Substitutions in a nanobody designed against a sulfur carrier protein

The target, a sulfur carrier protein: MAEISVVLPSVLQPLAGGQSVLTTPADGAVTVGRLLDSVTGTYPVLARRLRDETGALRRYVNIYVNGEEVRRLRGLDTEVSAGQEVLIIQSVAGG

The starting nanobody, numbered sequentially along the chain: QVQLQESGGGLVQAGGSLRLSCAASGNISDFNLMGWYRQAPGKEREFVAAIHLSGTAAYADSVKGRFTISRDNAKNTVYLQMNSLKPEDTAVYYCASFMSGYWGQGTQVTVSS

Modelled complex:
């Protein structure tokens, strides 16, 4: 089964059991929203850092699918297929 | 211990170009996602560009189309080609190892009008 990989910046890794990459099996295309549900299913603090209570992506969290930021696409409805990379990058860093 | 060393900053007129380099050295567990943030006076440090070991590049909207990030994996070096520079690009540019959390010391870029 093919997988989708979500690459995490260092600041988020403690919230994901220390993992730098989260993977989920994919059988065809999935939306970014469903992808996030799947990879954060056991990591509720990570889930909150990525999306607010309405399910919207946090303002300073950028998600890139093969290098394109999802807000320039269909947002959380953007489709991702196996073999594509998903990068999570904070647009503002405090240090 | 990891060290990130930026170079290539300077003073340039608007419309001009600069190329930044970031050489990484030391005992780094993960250079897979490298890139740049920048910080102008009185502002927060903002994302500029990143490049994954696979070659996939991501850019902030404010620089997309003008900046190009690249890497030389044999040298553990990341480059930022900055074209069509604007005064708004004036900042200290920091190299970053996104997945390991290291920062360089920064290199000043000043774009005069």

Every structure and outcome here was computed, and none was measured.

The first mutant, Thr56Asn in CDR2 of the nanobody, was expected to reduce affinity. Thr56 had rested against the target's Asn66 while hydrogen bonding to its Glu85. Asparagine kept the bond to Glu85 and added one to the backbone of Gly67, and nanobody His52 came against target Val7, but the contact with Asn66 disappeared. The added hydrogen bond apparently did not make up for threonine's fit. The starting nanobody remained the best design so far.

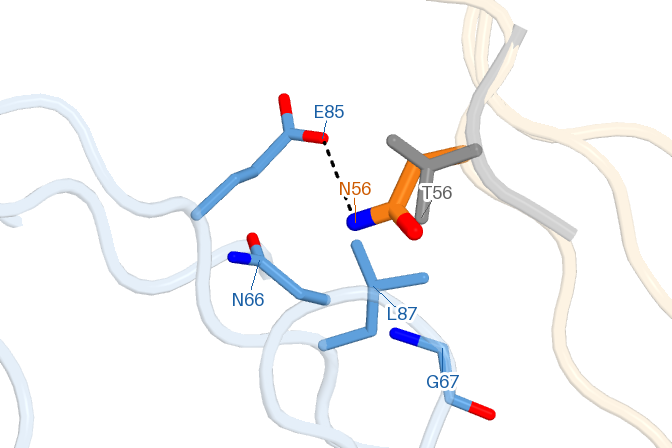
Thr56Asn, with the old side chain in gray, the new one in orange, and target residues Asn66, Gly67, Glu85 and Leu87 in blue. In every panel, a dashed line is a polar contact in that particular model; the text follows the consensus of the predictions, so the two can differ.

Thr56Leu was predicted to destabilize the complex. Leucine lay against the target's Asn66 and Gly67, but it has no polar group to offer Glu85, and that hydrogen bond was lost. Each replacement had thus preserved only part of what Thr56 did, which suggested that the site suits threonine's pairing of a methyl group for packing with a hydroxyl for hydrogen bonding.

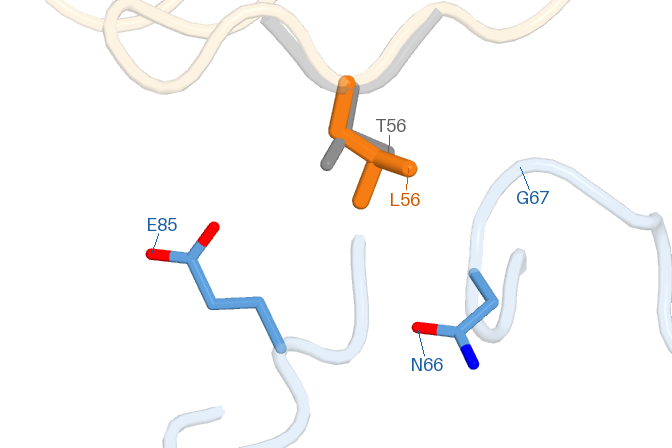
Thr56Leu with target residues Asn66, Gly67 and Glu85.

In CDR3, Gly101His was strongly disfavored by the calculation. Glycine had only grazed the target's Ser10, whereas histidine pressed against it, so the contacts alone did not explain the result. Glycine can adopt backbone angles that are costly for other residues, and the loop may have needed that freedom or lacked room for a ring.

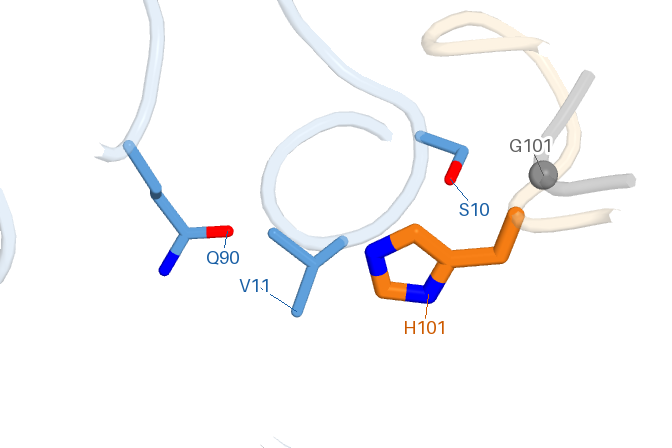
Gly101His with target residues Ser10, Val11 and Gln90.

Ala57His, in CDR2, was expected to reduce affinity sharply. Alanine had made only marginal contact with the target's Gly67, and histidine did little more, brushing Gly67 and Leu87. The clearer change was next door, where nanobody Thr56 left target Asn66 for Leu87. The larger side chain seemed to disturb its neighbor without forming a useful contact of its own.

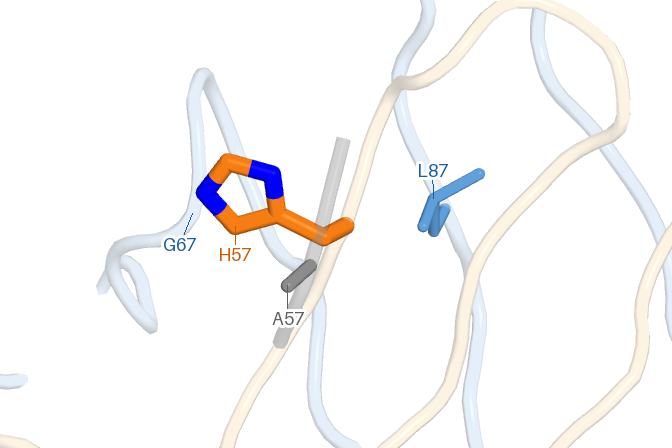
Ala57His with target residues Gly67 and Leu87.

The calculation weighed heavily against Ser54Arg, also in CDR2. Ser54 had donated a hydrogen bond to the target's Glu85. Arginine might seem a natural partner for glutamate, but it merely lay against Glu85, with neither a hydrogen bond nor a salt bridge. Nanobody Thr56 also lost target Asn66, while His52 gained Val7. Opposite charges pair well only when the geometry allows, and arginine was probably too long here.

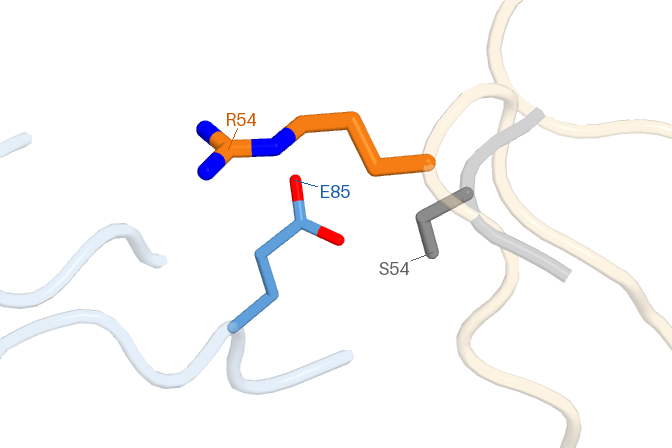
Ser54Arg with target residue Glu85.

The CDR3 mutant Ser100Ile was predicted to make the complex less stable. Serine and isoleucine both sat at the very edge of contact with the target's Ser10, so the added hydrophobic surface found little to cover. Elsewhere, nanobody His52 gained a contact with target Leu87. Nothing in these changes accounted for the decline.

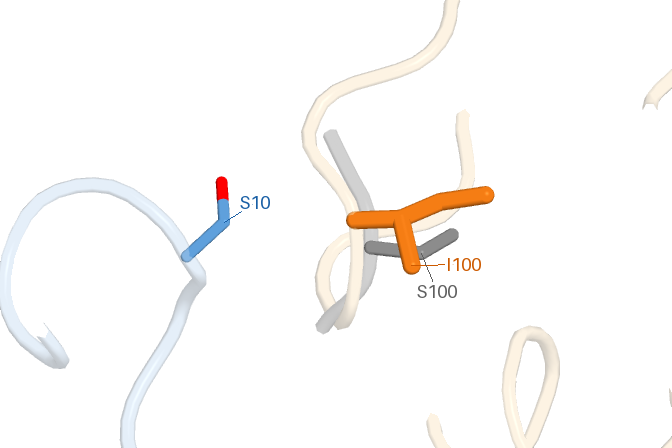
Ser100Ile with target residue Ser10.

A drop in affinity was also expected for Ser100Asp. Aspartate skimmed the target's Ser10 as serine had, and its charge found no partner on the target. Since a hydrophobic and an acidic residue both fared worse with essentially the same contact, serine may have mattered more to the shape of CDR3 than to the interface directly.

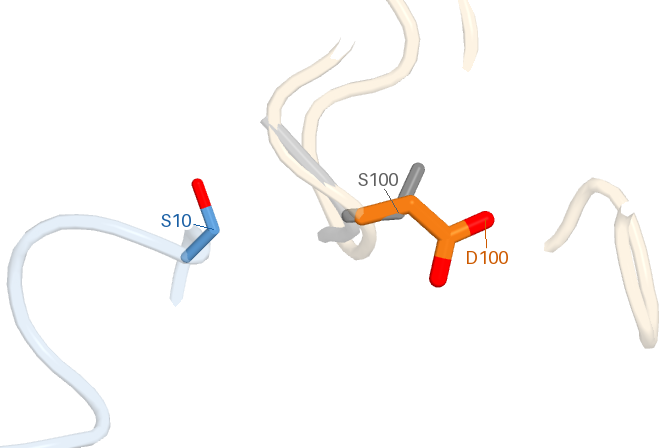
Ser100Asp with target residue Ser10.

Ala57Tyr was disfavored by the calculation. Tyrosine made fuller contact with the target's Gly67 than alanine had, but nanobody Thr56 again moved from target Asn66 to Leu87, and His52 no longer lay snugly against Glu85. The local gain appeared to come at the expense of the rest of CDR2.

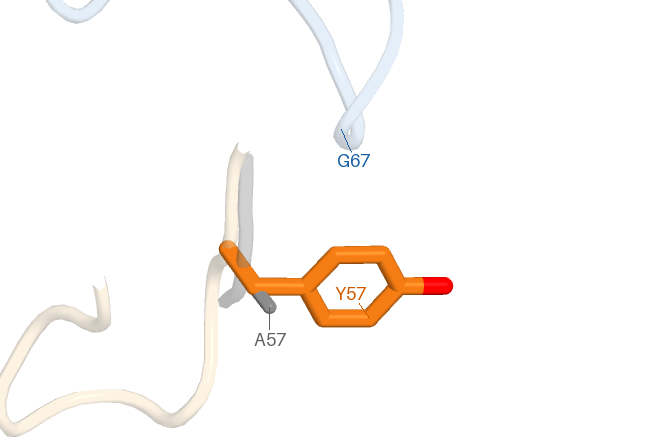
Ala57Tyr with target residue Gly67.

Met99Phe, in CDR3, was predicted to destabilize the complex greatly. Met99 had nestled against the target's Val7 and Ser20, with its backbone hydrogen bonded to Gln13. Phenylalanine retained all of this, and nanobody Phe98 even gained a further backbone hydrogen bond to target Ser10. The contacts therefore gave no reason for the penalty, though a rigid ring may fit poorly where a slender, flexible chain fits well.

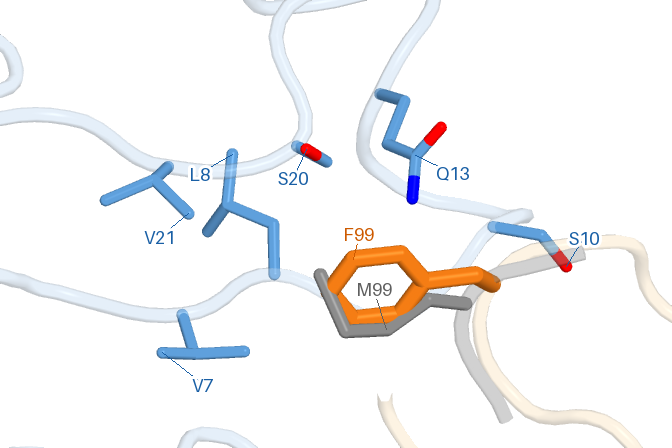
Met99Phe with target residues Val7, Leu8, Ser10, Gln13, Ser20 and Val21.

Met99His was expected to reduce affinity by a wide margin. Histidine stayed against the target's Ser20 but gave up both the Val7 contact and the backbone bond to Gln13, while nanobody Phe98 again gained a bond to target Ser10. Those losses may have contributed, but phenylalanine had fared poorly without them, so the ring shape was the likelier common cause.

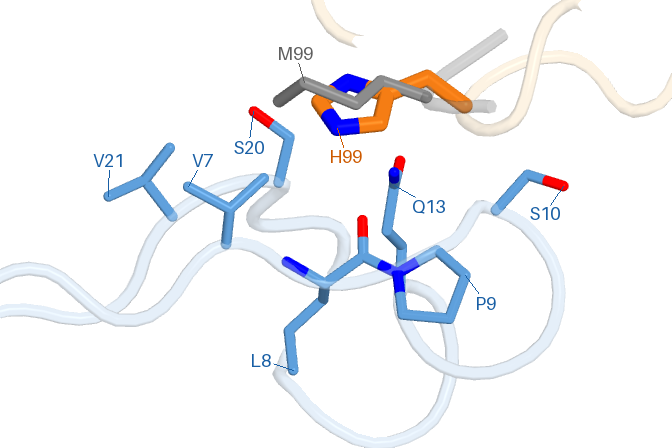
Met99His with target residues Val7, Leu8, Pro9, Ser10, Gln13, Ser20 and Val21.

For Ala57Leu, the prediction was a less stable complex. Where alanine had hardly reached the target's Gly67, the leucine backbone hydrogen bonded to the backbone of that residue. Nanobody His52 also gained contact with target Val7, and nanobody Asp61 with target Arg72. Yet Thr56 once more exchanged Asn66 for Leu87. All three larger residues at position 57 produced this shift, suggesting that alanine's small size let CDR2 sit in its preferred position.

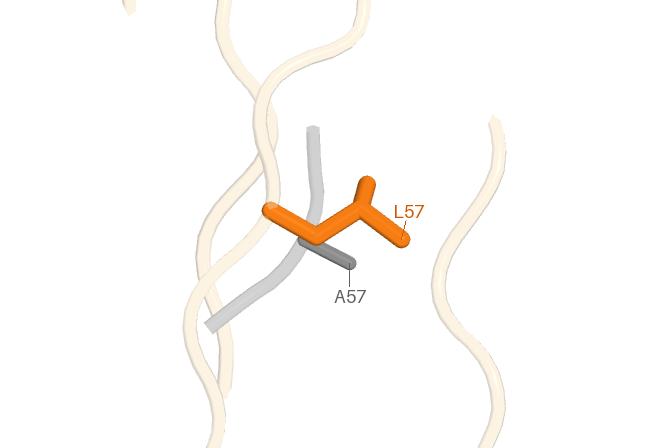
Ala57Leu, with no target residue near enough to be drawn.

The calculation strongly disfavored Met99Tyr. Tyrosine reproduced methionine's contacts with the target's Val7 and Ser20 and its backbone bond to Gln13, so again the contacts did not explain the outcome. Three rings of differing polarity had now carried large penalties, pointing to a preference for methionine's shape and flexibility.

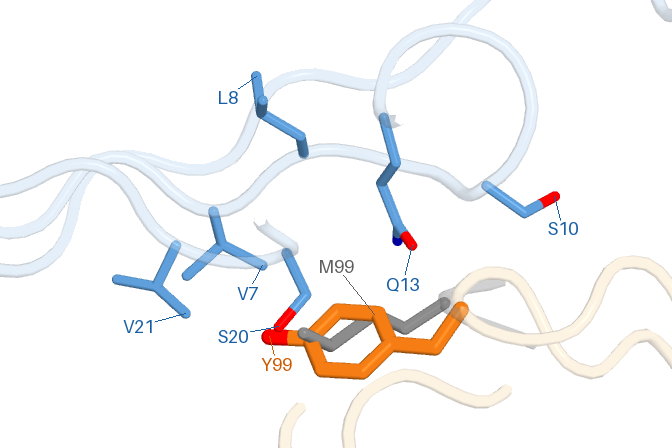
Met99Tyr with target residues Val7, Leu8, Ser10, Gln13, Ser20 and Val21.

Ser54His was expected to lower affinity. Histidine can donate a hydrogen bond in principle, but here it was left on the fringe of the target's Glu85, and serine's bond was gone. Arginine had lost the same bond, so the position seemed to call for a short donor that meets the carboxylate at the right distance.

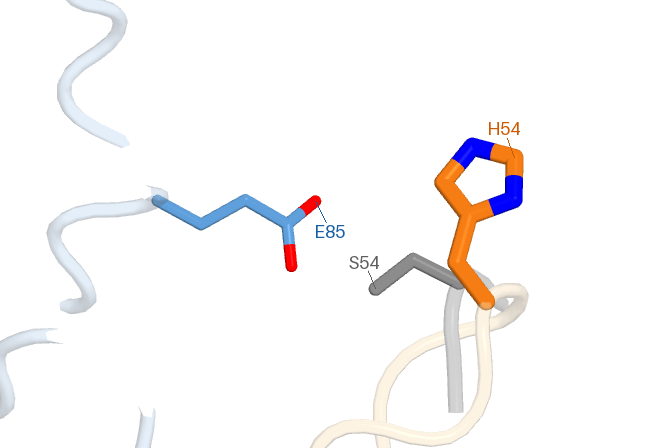
Ser54His with target residue Glu85.

Ala58Tyr, in CDR2, was predicted to destabilize the complex. Alanine had sat against the target's Tyr64, and the new ring extended that contact to Gly67 and Leu87. However, nanobody His52 and Ser54 both lost their hydrogen bonds to target Glu85, and His52 also lost its packing there. The bulky ring probably pushed the loop away from Glu85. The starting nanobody was still the best design so far.

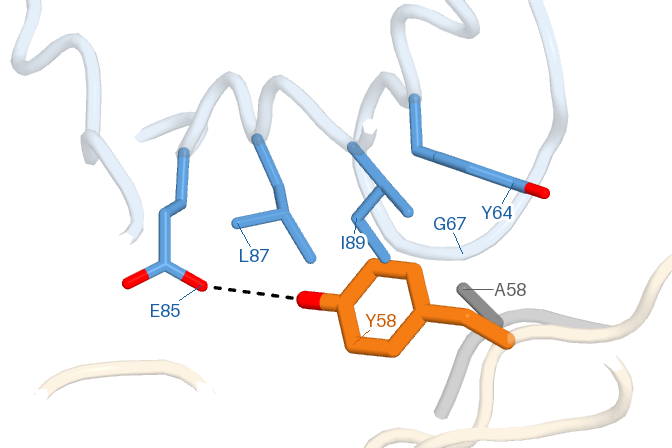
Ala58Tyr with target residues Tyr64, Gly67, Glu85, Leu87 and Ile89.

Phe98Ile, in CDR3, was expected to enhance affinity. Phe98 had engaged the target through a backbone-to-backbone hydrogen bond with Ser10. Isoleucine kept that bond and added side-chain contact with the target's Pro9. Its compact, branched hydrocarbon probably matched the nonpolar proline ring better than the flat phenyl group had. This mutant became the best design so far, and Ile98 was carried forward.

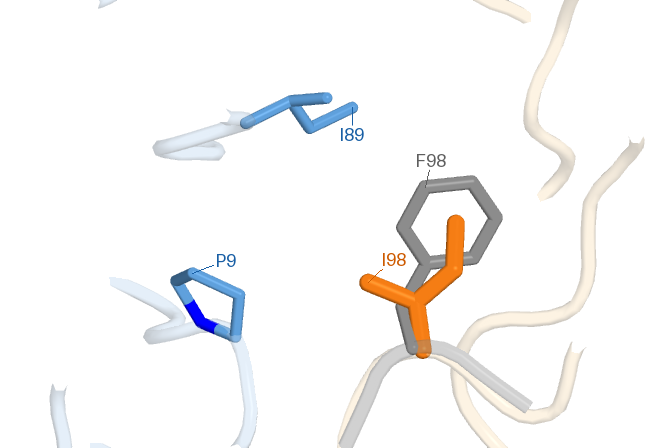
Phe98Ile with target residues Pro9 and Ile89.

Added to that design, Leu33Asp in CDR1 was predicted to destabilize the complex severely. Leucine had lightly touched the target's Val7 and Leu87. Aspartate put a negative charge beside this hydrophobic patch and close to the target's Glu85, which likely repelled it. Farther off, nanobody Tyr37 lost its hydrogen bond to the backbone of target Gln90, and both Tyr37 and Trp103 lost contact with target Ala93. Leu33 was retained.

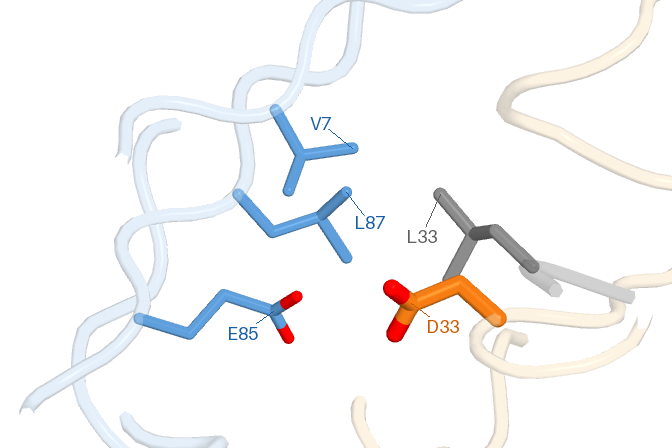
Leu33Asp with target residues Val7, Glu85 and Leu87.

The CDR2 substitution His52Phe, also made on the Ile98 design, was favored by the calculation. Histidine had both leaned on and hydrogen bonded to the target's Glu85. Phenylalanine gave up the bond but lay against Glu85 and Leu87, while nanobody Leu33 closed in on Leu87 and Ala58 reached target Gly67. Better hydrophobic packing around Leu87 plausibly outweighed the lost bond, especially as Ser54 and Thr56 still supplied Glu85 with partners. Tyr37 and Trp103 lost the same contacts as in Leu33Asp, so that loss alone was unlikely to explain the aspartate's penalty. The nanobody with Phe52 and Ile98 became the best design so far.

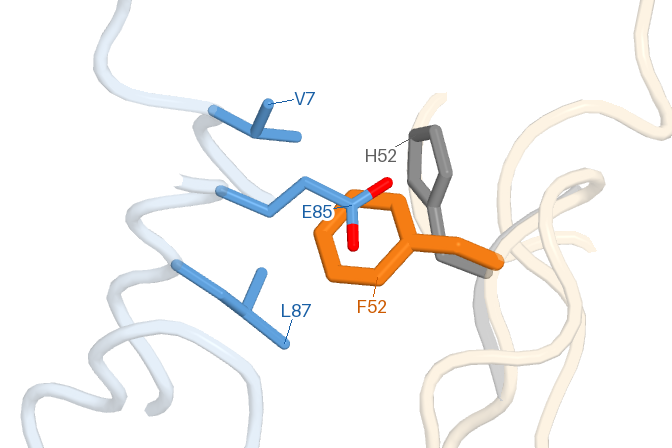
His52Phe with target residues Val7, Glu85 and Leu87.

From there, Phe52Tyr was expected to reduce affinity. Tyrosine stayed against the target's Glu85 but lost Leu87, and its hydroxyl formed no hydrogen bond with the target in return. Both tyrosine and histidine had fared worse than phenylalanine, consistent with a preference for a wholly nonpolar ring beside Leu87. Phe52 was kept.

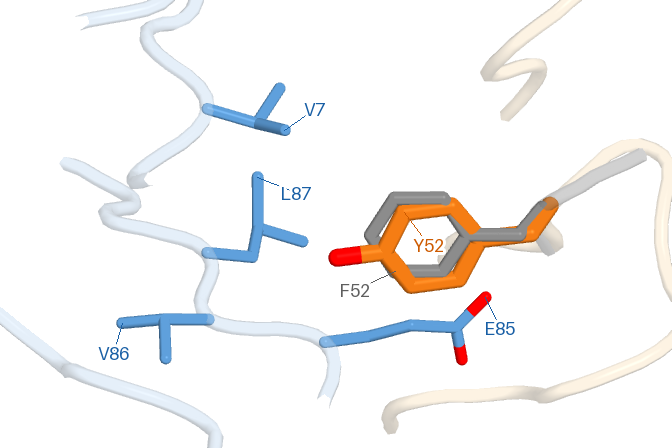
Phe52Tyr with target residues Val7, Glu85, Val86 and Leu87.

The best design overall carried His52Phe + Phe98Ile. The calculation favored it strongly over the starting nanobody and modelled its interface with confidence.

Its sequence: QVQLQESGGGLVQAGGSLRLSCAASGNISDFNLMGWYRQAPGKEREFVAAIFLSGTAAYADSVKGRFTISRDNAKNTVYLQMNSLKPEDTAVYYCASIMSGYWGQGTQVTVSS

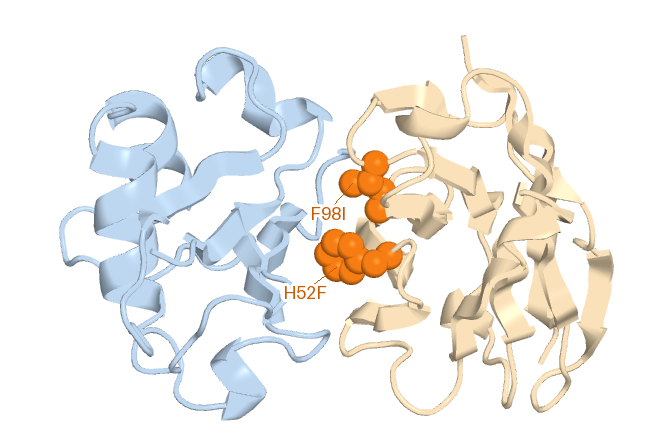
The whole final complex, with the target in pale blue, the nanobody in pale orange, and the side chains of Phe52 and Ile98 as orange spheres.

Against this target, the predictions favored nonpolar side chains of well-matched shape: nanobody Phe52 and Leu33 on target Leu87, Ile98 on Pro9, and the flexible Met99 on Val7 and Ser20. The backbones of Ile98 and Met99 also bonded to target Ser10 and Gln13. Target Glu85 was best served by the short hydroxyl side chains of Ser54 and Thr56, with Thr56 also resting on Asn66. The interface further included nanobody Phe47 on target Tyr64, Ile89 and Ser91, the backbone of Tyr59 bonded to target Tyr64, and nanobody Lys64 in a salt bridge with target Glu68, albeit near the like-charged Arg72. Those three positions were never varied, so their preferences remained unknown.

The predictions also favored leaving Ala57, Ala58, Ser100 and Gly101 small. They argued against rings at position 99, an acidic residue at 33, a polar ring at 52, and larger side chains at 54 and 56. Added contacts were often not enough in themselves, particularly when they came with a disturbance of CDR2 around the target's Asn66 and Glu85.